Researcher: The target is a CarD C-terminal domain-containing protein from Gammaproteobacteria: MSAKEAREIINHLKKWQGKLSGKWKVRATANQATIDKGDPFGYAELVKGLSVMQEQITLSATDRKHLNHGIEFLCEELADALGKTHDRVRQIIDKATASQPTVA

The starting binder is an antibody Fv: VH: EVQLLESGGGLVQPGGSLRLSCAASGFTISDYFMSWVRQAPGKGLEWVSSIDFEDGATYYADSVKGRFTISRDNSKNTLYLQMNSLRAEDTAVYYCARHASYDEPNYQAMAVWGQGTTVTVSS VL: QAVLTQPASLSASPGASASLTCTLRSGINVGRKIIYWYQQKPGSPPQYLLRYNSDSDKQQGSGVPSRFSGSKDASANAGILLISGLQSEDEADYYCMIYHRNAHVFGGGTKLTVL

This is the structural model for those sequences.
Amino acid sequence: MSAKEAREIINHLKKWQGKLSGKWKVRATANQATIDKGDPFGYAELVKGLSVMQEQITLSATDRKHLNHGIEFLCEELADALGKTHDRVRQIIDKATASQPTVA
Amino acid sequence: EVQLLESGGGLVQPGGSLRLSCAASGFTISDYFMSWVRQAPGKGLEWVSSIDFEDGATYYADSVKGRFTISRDNSKNTLYLQMNSLRAEDTAVYYCARHASYDEPNYQAMAVWGQGTTVTVSS
Amino acid sequence: QAVLTQPASLSASPGASASLTCTLRSGINVGRKIIYWYQQKPGSPPQYLLRYNSDSDKQQGSGVPSRFSGSKDASANAGILLISGLQSEDEADYYCMIYHRNAHVFGGGTKLTVL
């Protein structure tokens, strides 16, 4: 991907406020479909959604696998596009996912 | 119908060991997150340990890490807590708890509780 | 500093409302946490009451009367359990709980007396 696309994906990680299904099977099926499509914006939503959820519940094994896979995918794609190390990109991802909207 | 029955509590000296059991009926134990929660006499609730329904991953409170081991035997539909290197502060009623179904929107709620089994650690 | 702080006791009259608070430690944002509530009567195990994350993401426990409800006070960094139309059977200990850093964390509990 281009550096411009990489910056757009990082911004999407920061600002995306959607929610994953609370129902484990529905969530697992949807996230596997996202992985199979290979869309970086879909991966960003998956990573953001599971990272927020990890603060609220104990993730199941499938959720942990999907989150780890999504993080690894984004680290590889963003590091290559931005000319940065995987460790540096991981820090960027962690910071971006820590942004939280207030929910009433 | 759905029931949890704890057993194995008793009097033990500091440094001793004890294994608690939680027999489950009316449901399959490996389909749910399961937890141990304890309550010291006259005190509040303290989470001790949990086990993941899917892969059996285990979680422990800092106060018990390295001393306690949660496990399950699916053929006996039973949850266990092995407690080693017991201390006076481990004296409590120990509850077995089943979480809400993984098909519920949020399975962190401890929806079903047993009656508890008492552990006393005293010289 | 405790992760969750609850007042030790609270009294209210029959028919009135009681508002039980569960304050999170500085550095933990109540807006990012689901607050779980449990009731415990003397000699009995705890019972799950409800959870609250937002008005669109909440759940009443099985058989729990609608006069029990949850909310959040963002300015106080606290979860709130509201019990309206208080009855004598509501006299109990009440615990809040959150999930935090791979742990379930309970508050110290509030003893509610109905006078």
């Amino acid at each position: 991907m281009s550096a411009k696309e990489a910056r757009e994906i990082i911004n999407h990680l920061k600002k995306w406020q959607g929610k994953l299904s609370g129902k484990w099977k529905v969530r697992a099926t949807a996230n596997q479909a996202t992985i199979d499509k290979g869309d970086p914006f879909g991966y960003a939503e998956l990573v953001k959604g599971l990272s927020v959820m990890q603060e609220q519940i104990t993730l199941s094994a499938t959720d942990r696998k999907h989150l780890n896979h999504g993080i690894e995918f984004l680290c590889e794609e963003l590091a290559d596009a931005l000319g940065k190390t995987h460790d540096r990109v991981r820090q960027i991802i962690d910071k971006a996912t820590a942004s939280q909207p207030t929910v009433a | 119908e759905v029931q949890l029955l704890e057993s194995g509590g008793g009097l033990v000296q500091p440094g001793g060991s004890l294994r608690l059991s939680c027999a489950a009926s009316g449901f399959t134990i490996s389909d749910y997150f399961m937890s141990w929660v304890r309550q010291a006499p006259g005190k509040g609730l303290e989470w001790v340990s949990s086990i993941d329904f899917e892969d059996g991953a285990t979680y422990y409170a800092d106060s018990v890490k390295g001393r306690f081991t949660i496990s399950r035997d699916n053929s006996k539909n039973t949850l266990y807590l092995q407690m080693n290197s017991l201390r006076a502060e481990d004296t409590a009623v120990y509850y077995c708890a089943r979480h809400a179904s993984y098909d519920e929107p949020n399975y962190q709620a401890m929806a079903v509780w047993g009656q508890g089994t008492t552990v006393t650690v005293s010289s | 500093q405790a992760v969750l702080t609850q007042p030790a006791s609270l009294s209210a009259s029959p028919g009135a409302s009681a508002s039980l608070t569960c304050t999170l430690r500085s550095g933990i944002n109540v807006g990012r946490k689901i607050i779980y509530w449990y009731q415990q009567k003397p000699g009995s195990p705890p019972q799950y009451l409800l959870r609250y994350n937002s008005d669109s993401d909440k759940q009443q426990g099985s058989g729990v009367p609608s006069r029990f409800s949850g909310s959040k006070d963002a300015s106080a960094n606290a979860g709130i359990l509201l019990i309206s139309g208080l009855q004598s059977e509501d006299e109990a200990d009440y615990y809040c709980m959150i999930y935090h850093r791979n742990a379930h964390v309970f508050g110290g509990g509030t003893k509610l007396t109905v006078l």

Where do they meet?

Modeller: Mainly at target Trp24 and the stretch from Glu55 to Arg64, where a loop links two helices. Heavy CDR-H2 and CDR-H3 cover target Trp24 and that loop, while light CDR-L1 meets target Glu55 and Gln56. Binder residues are labelled heavy or light, with sequential numbering along each chain. All structures and binding effects here are predictions, not experimental findings.

Researcher: What comes of heavy alanine 57 to tryptophan with light glycine 31 to threonine?

Modeller: The design is less likely to bind, by the model. Heavy Trp57 rests against target Arg64, which alanine only grazed, and light 31 trades a faint touch on target Val103 for one on Thr102. These contacts don't explain the decline. The start remains the template, the best design so far.

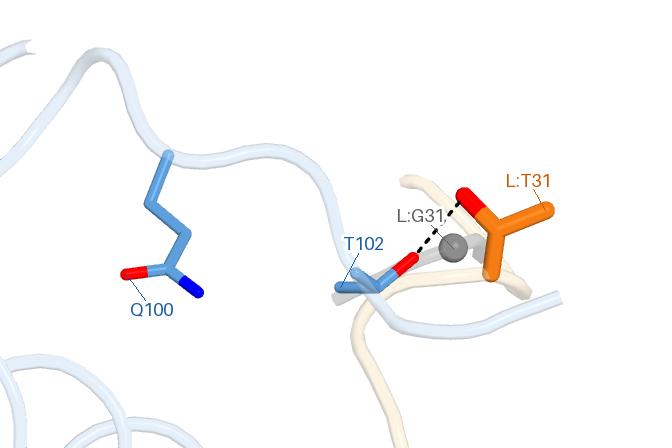
Light glycine 31 to threonine near target Gln100 and Thr102, with the old side chain gray, the new one orange and target residues blue. Dashes in these pictures mark polar contacts in a single prediction; a bond that most other predictions lack is treated as absent in the text.

Researcher: And heavy glutamine 108 to asparagine with light arginine 32 to lysine?

Modeller: By the model, this pair is more likely to bind, and it becomes the template. In CDR-H3, the shorter amide stops packing against target Thr58 but keeps its hydrogen bond and adds another to that residue's backbone. Light 32 gives up a salt bridge to target Glu55, instead lying against Gln100 and hydrogen bonding with Gln56 and Ala98. Either edit could be responsible.

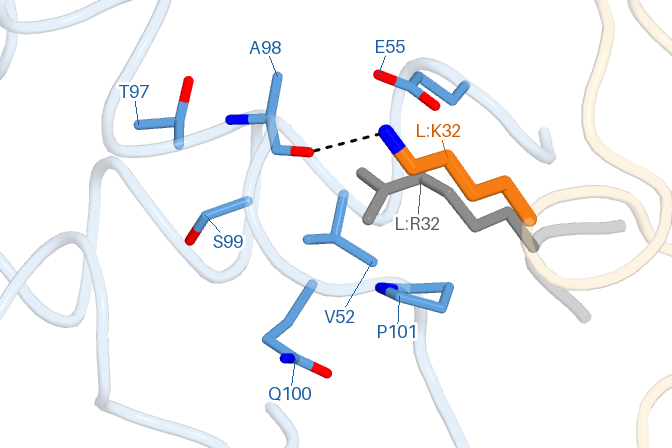
Light arginine 32 to lysine, with target Glu55, Ala98 and Gln100.

Researcher: What about heavy aspartate 52 to leucine, heavy asparagine 108 to aspartate and light serine 54 to lysine?

Modeller: The model finds this more likely to bind, so all three carry forward. Heavy 52 exchanges a salt bridge to target Arg64 and a hydrogen bond to the Ala61 backbone for packing against Ser60. Leucine may be easier to bury there than a charge, though its effect isn't isolated. Heavy Asp108 keeps both bonds to target Thr58, while light Lys54 lands near the like charge of target Lys19.

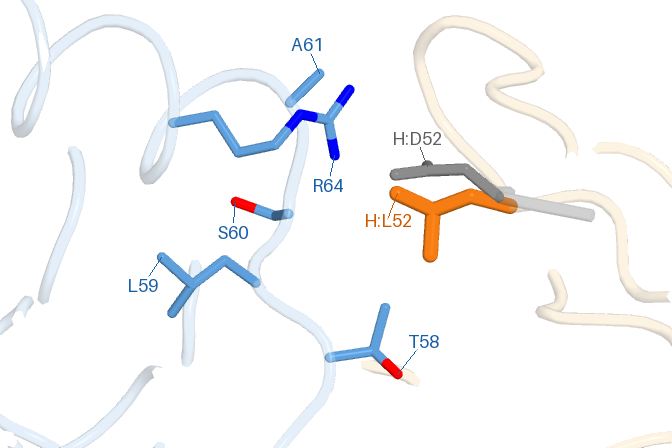
Heavy aspartate 52 to leucine, with target Ser60, Ala61 and Arg64.

Researcher: How do heavy tyrosine 102 to proline and light tyrosine 99 to asparagine fare?

Modeller: The result is more likely to bind in the model and becomes the template. Heavy Pro102 stays against target Trp24 but lets go of Lys25. In CDR-L3, light Asn99 still packs against target Gln56 and Ile57 and now hydrogen bonds to Thr58, as heavy Asp108 loses its bonds there. A small amide may suit that threonine's hydroxyl. Light Lys33 also gains a salt bridge to target Glu55.

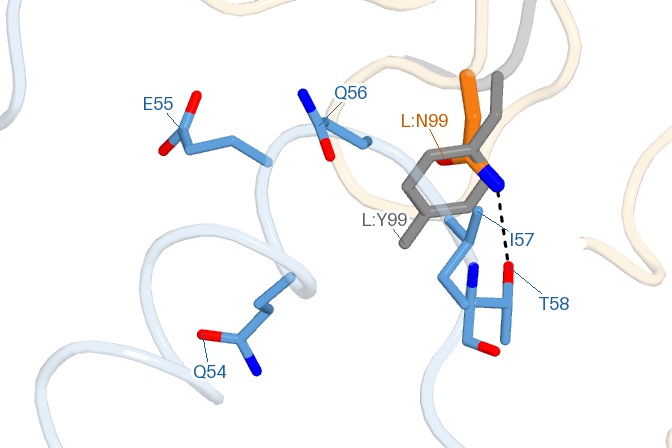
Light tyrosine 99 to asparagine, with target Gln56, Ile57 and Thr58.

Researcher: Next, heavy leucine 52 to lysine, heavy glutamate 104 to serine and light lysine 33 to glutamine?

Modeller: Far less likely to bind, by the model, so the template stands. Previously, heavy Leu52 lay against target Ser60, heavy Glu104 brushed target Gly22, and light Lys33 paired with target Glu55. The edited antibody can't be placed reliably, so repulsion between heavy Lys52 and target Arg64 is only a guess.

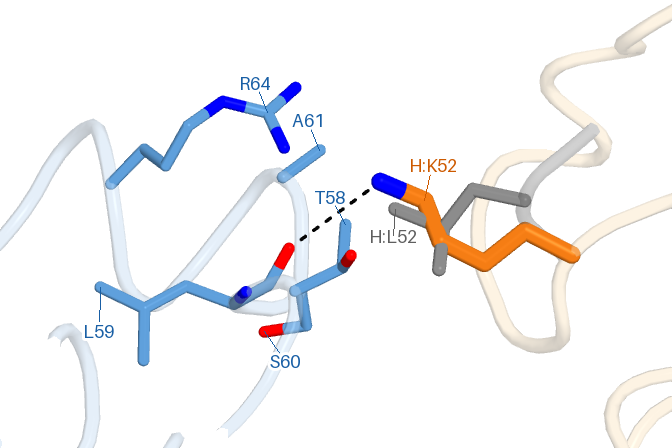
Heavy leucine 52 to lysine, with target Ser60 and Arg64.

Researcher: What follows from heavy glutamate 54 to aspartate and heavy asparagine 106 to threonine?

Modeller: The model rates that less likely to bind, and neither is kept. Heavy Asp54 still bonds to the backbone of target Ala61 but loses both hydrogen bonds to Thr62, plausibly because it is one carbon shorter. Heavy Thr106 sits more closely against target Ile57, apparently without compensating.

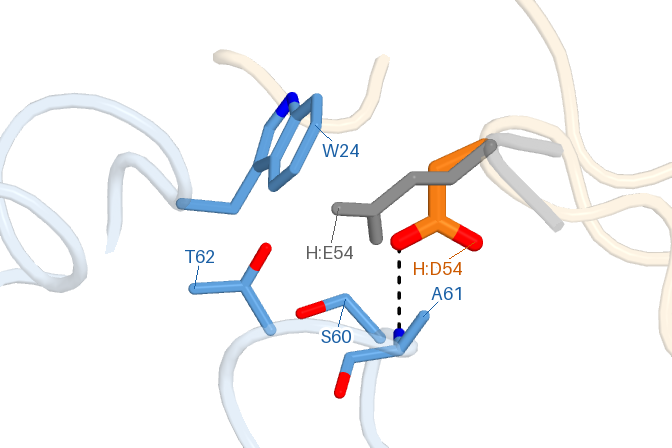
Heavy glutamate 54 to aspartate, with target Trp24, Ala61 and Thr62.

Researcher: And heavy leucine 52 to isoleucine, heavy glutamate 54 to arginine and light asparagine 53 to histidine?

Modeller: This version is predicted to be much less likely to bind and is dropped. Heavy Arg54 loses all of glutamate's contacts with target Trp24, Ala61 and Thr62. Backbone amides at the start of a helix generally favor an acid, and heavy Asp55 takes over those bonds, abandoning target Arg64. Heavy Ile52 and light His53 preserve the earlier contacts, making arginine the likeliest cause.

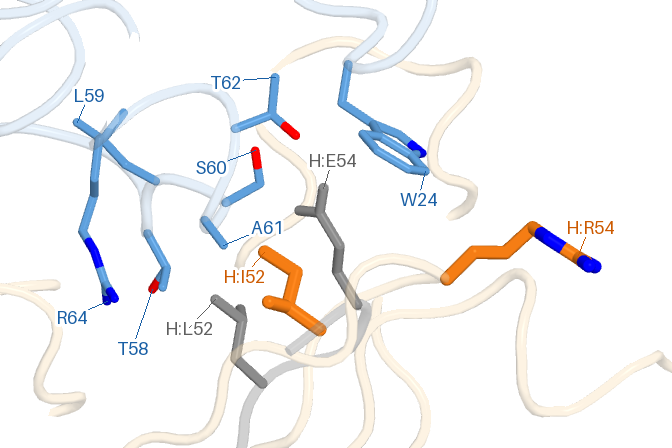
Heavy leucine 52 to isoleucine and heavy glutamate 54 to arginine, with target Ser60, Ala61 and Thr62.

Researcher: What of heavy tyrosine 59 to leucine, heavy aspartate 103 to tryptophan and light asparagine 29 to glutamate?

Modeller: They leave the design less likely to bind, by the model, and the template holds. Heavy Leu59 cannot make tyrosine's hydrogen bond to target Arg64 and scarcely reaches Thr58. Light Glu29 loses the bond to target Gln100. Those losses may outweigh the new packing of heavy Trp103 against target Lys25.

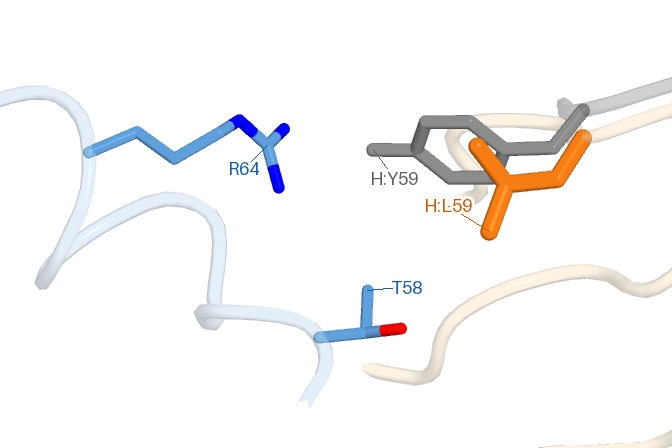
Heavy tyrosine 59 to leucine, with target Thr58 and Arg64.

Researcher: How does the round with heavy phenylalanine 53 to asparagine and heavy asparagine 106 to glutamine go?

Modeller: Binding becomes far less likely in the model, so both are discarded. Heavy Phe53 lay against target Trp24 and Ser60, whereas asparagine only skims Ser60. Heavy 106 is peripheral before and after, which points to the lost aromatic packing.

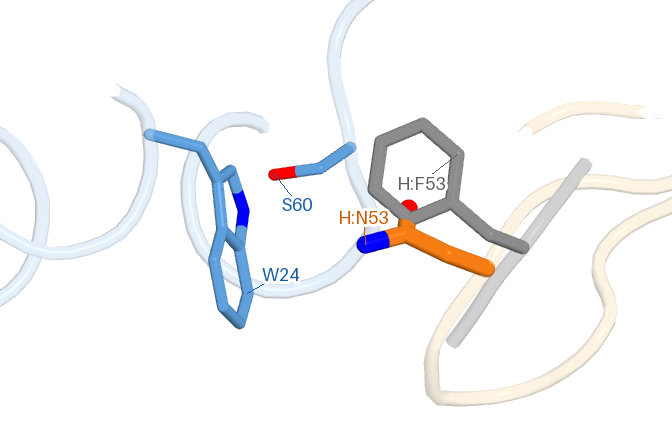
Heavy phenylalanine 53 to asparagine, with target Trp24 and Ser60.

Researcher: And heavy phenylalanine 53 to leucine with heavy aspartate 108 to glycine?

Modeller: Also much less likely to bind, by the model, and not kept. Heavy Leu53 reaches target Trp24 but not Ser60, so hydrophobicity alone may not replace the ring. However, heavy Gly108 loses contact with target Ile57 and could loosen CDR-H3, so the blame may be shared.

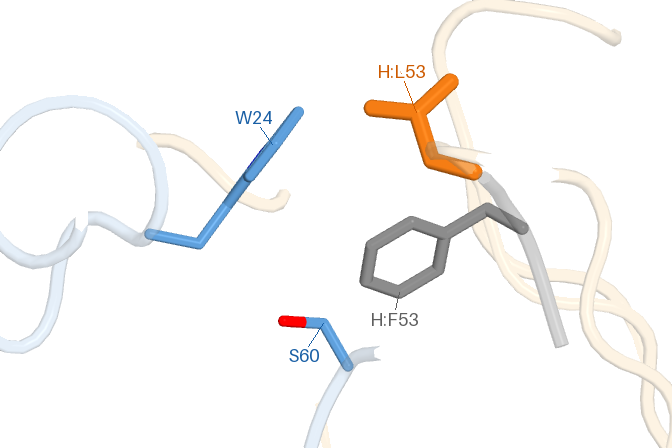
Heavy phenylalanine 53 to leucine, with target Trp24 and Ser60.

Researcher: What happens with heavy tyrosine 107 to asparagine, light lysine 33 to asparagine and light asparagine 99 to serine?

Modeller: The model judges it less likely to bind, leaving the template unchanged. Heavy Asn107 loses tyrosine's packing and its hydrogen bonds to the backbone of target Thr58 and Ser60. Light Asn33 no longer bonds to target Glu55, and light Ser99 retains only target Ile57. All three shorter side chains seem to lack reach.

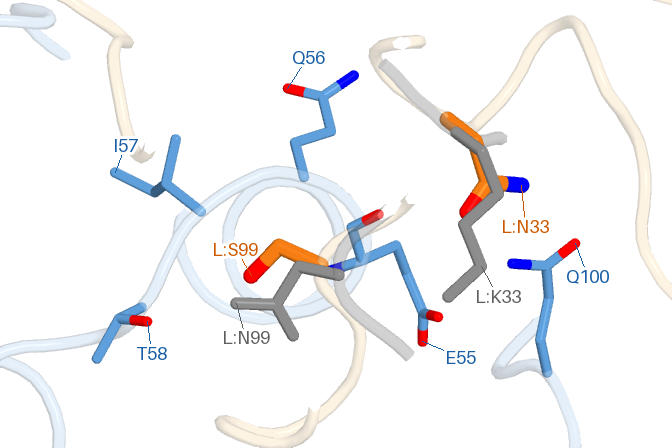
Light asparagine 99 to serine and light lysine 33 to asparagine, with target Glu55 through Thr58.

Researcher: What about light glycine 31 to isoleucine and light lysine 54 to tryptophan?

Modeller: The design is about as likely to bind as before, by the model, so the template stays. Neither position had a lasting contact, and both now rest against target Val103. Hydrophobic contact near the end of the target chain seems to add little.

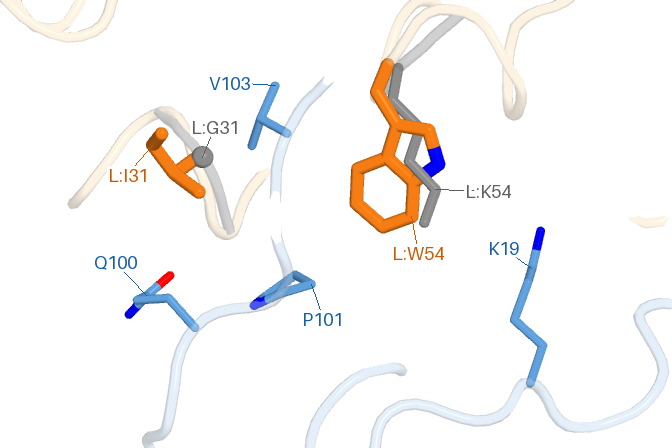
Light lysine 54 to tryptophan and light glycine 31 to isoleucine, with target Lys19 and Val103.

Researcher: And heavy alanine 57 to glutamate, light serine 56 to tyrosine and light asparagine 99 to valine?

Modeller: Less likely to bind, the model says, and none carries forward. Light Val99 keeps target Ile57 but loses Gln56, and its side chain cannot hydrogen bond to Thr58. That may be the cost, although heavy Asp108 regains its bonds there. Heavy Glu57 leans on target Arg64 without a salt bridge, and light 56 still only grazes target Lys19.

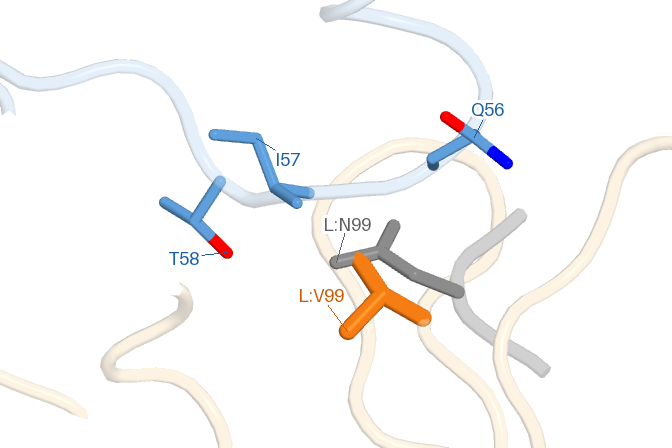
Light asparagine 99 to valine, with target Gln56, Ile57 and Thr58.

Researcher: How about heavy tyrosine 107 to phenylalanine with light asparagine 102 to glutamine?

Modeller: By the model, this is far less likely to bind, and it is set aside. Without the hydroxyl, heavy 107 loses its bonds to the backbone of target Thr58 and Ser60, along with packing against Ile57. Light Gln102 goes from faint contact to bonding with the backbone of target Gln54 and Ile57, so the missing hydroxyl is the stronger suspect.

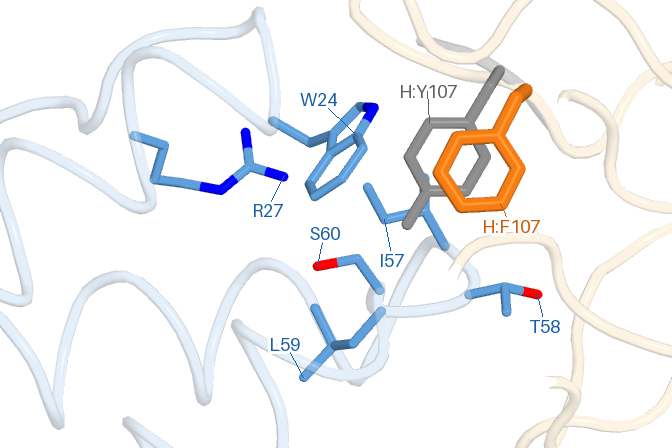
Heavy tyrosine 107 to phenylalanine, with target Ile57, Thr58 and Ser60.

Researcher: And heavy proline 105 to histidine with light asparagine 29 to serine?

Modeller: The predicted likelihood of binding is essentially unchanged, and the template is retained. Heavy 105 only brushes the target around Gly22 either way. Light 29 loses its bond to target Gln100, and light Lys33 its salt bridge to target Glu55, suggesting that neither contact is essential.

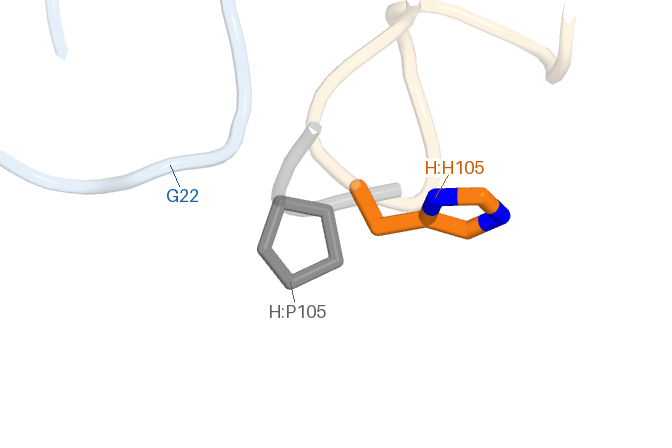
Heavy proline 105 to histidine, with target Gly22.

Researcher: Which design is best overall?

Modeller: The template from round four, which the model finds far more likely to bind than the start. It carries heavy Leu52, Pro102 and Asp108 with light Lys32, Lys54 and Asn99: VH: EVQLLESGGGLVQPGGSLRLSCAASGFTISDYFMSWVRQAPGKGLEWVSSILFEDGATYYADSVKGRFTISRDNSKNTLYLQMNSLRAEDTAVYYCARHASPDEPNYDAMAVWGQGTTVTVSS VL: QAVLTQPASLSASPGASASLTCTLRSGINVGKKIIYWYQQKPGSPPQYLLRYNKDSDKQQGSGVPSRFSGSKDASANAGILLISGLQSEDEADYYCMINHRNAHVFGGGTKLTVL

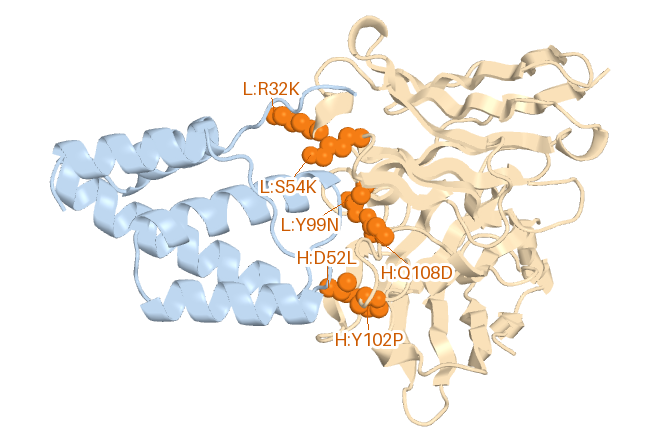
The whole final complex, with the target pale blue, the binder pale orange and side chains that differ from the start as orange spheres.

Researcher: What does this target want from a binder?

Modeller: The predictions favor a close fit to target Trp24 and Gln56 through Arg64, though each preference is inferred from grouped edits. That means an aromatic ring at heavy 53 against target Trp24, glutamate at heavy 54 reaching target Ala61 and Thr62, and tyrosine at heavy 107 bonding to the target loop's backbone. In support, they favor heavy Leu52 against target Ser60, heavy Tyr59 bonding to target Arg64, and light Asn99 bonding to target Thr58.

They disfavor positive charge at heavy 52 or 54, a shorter acid at heavy 54, and removing the ring at heavy 53 or the hydroxyl at heavy 107. Extra bulk at heavy 57 or against target Val103 brings no predicted benefit in these combinations.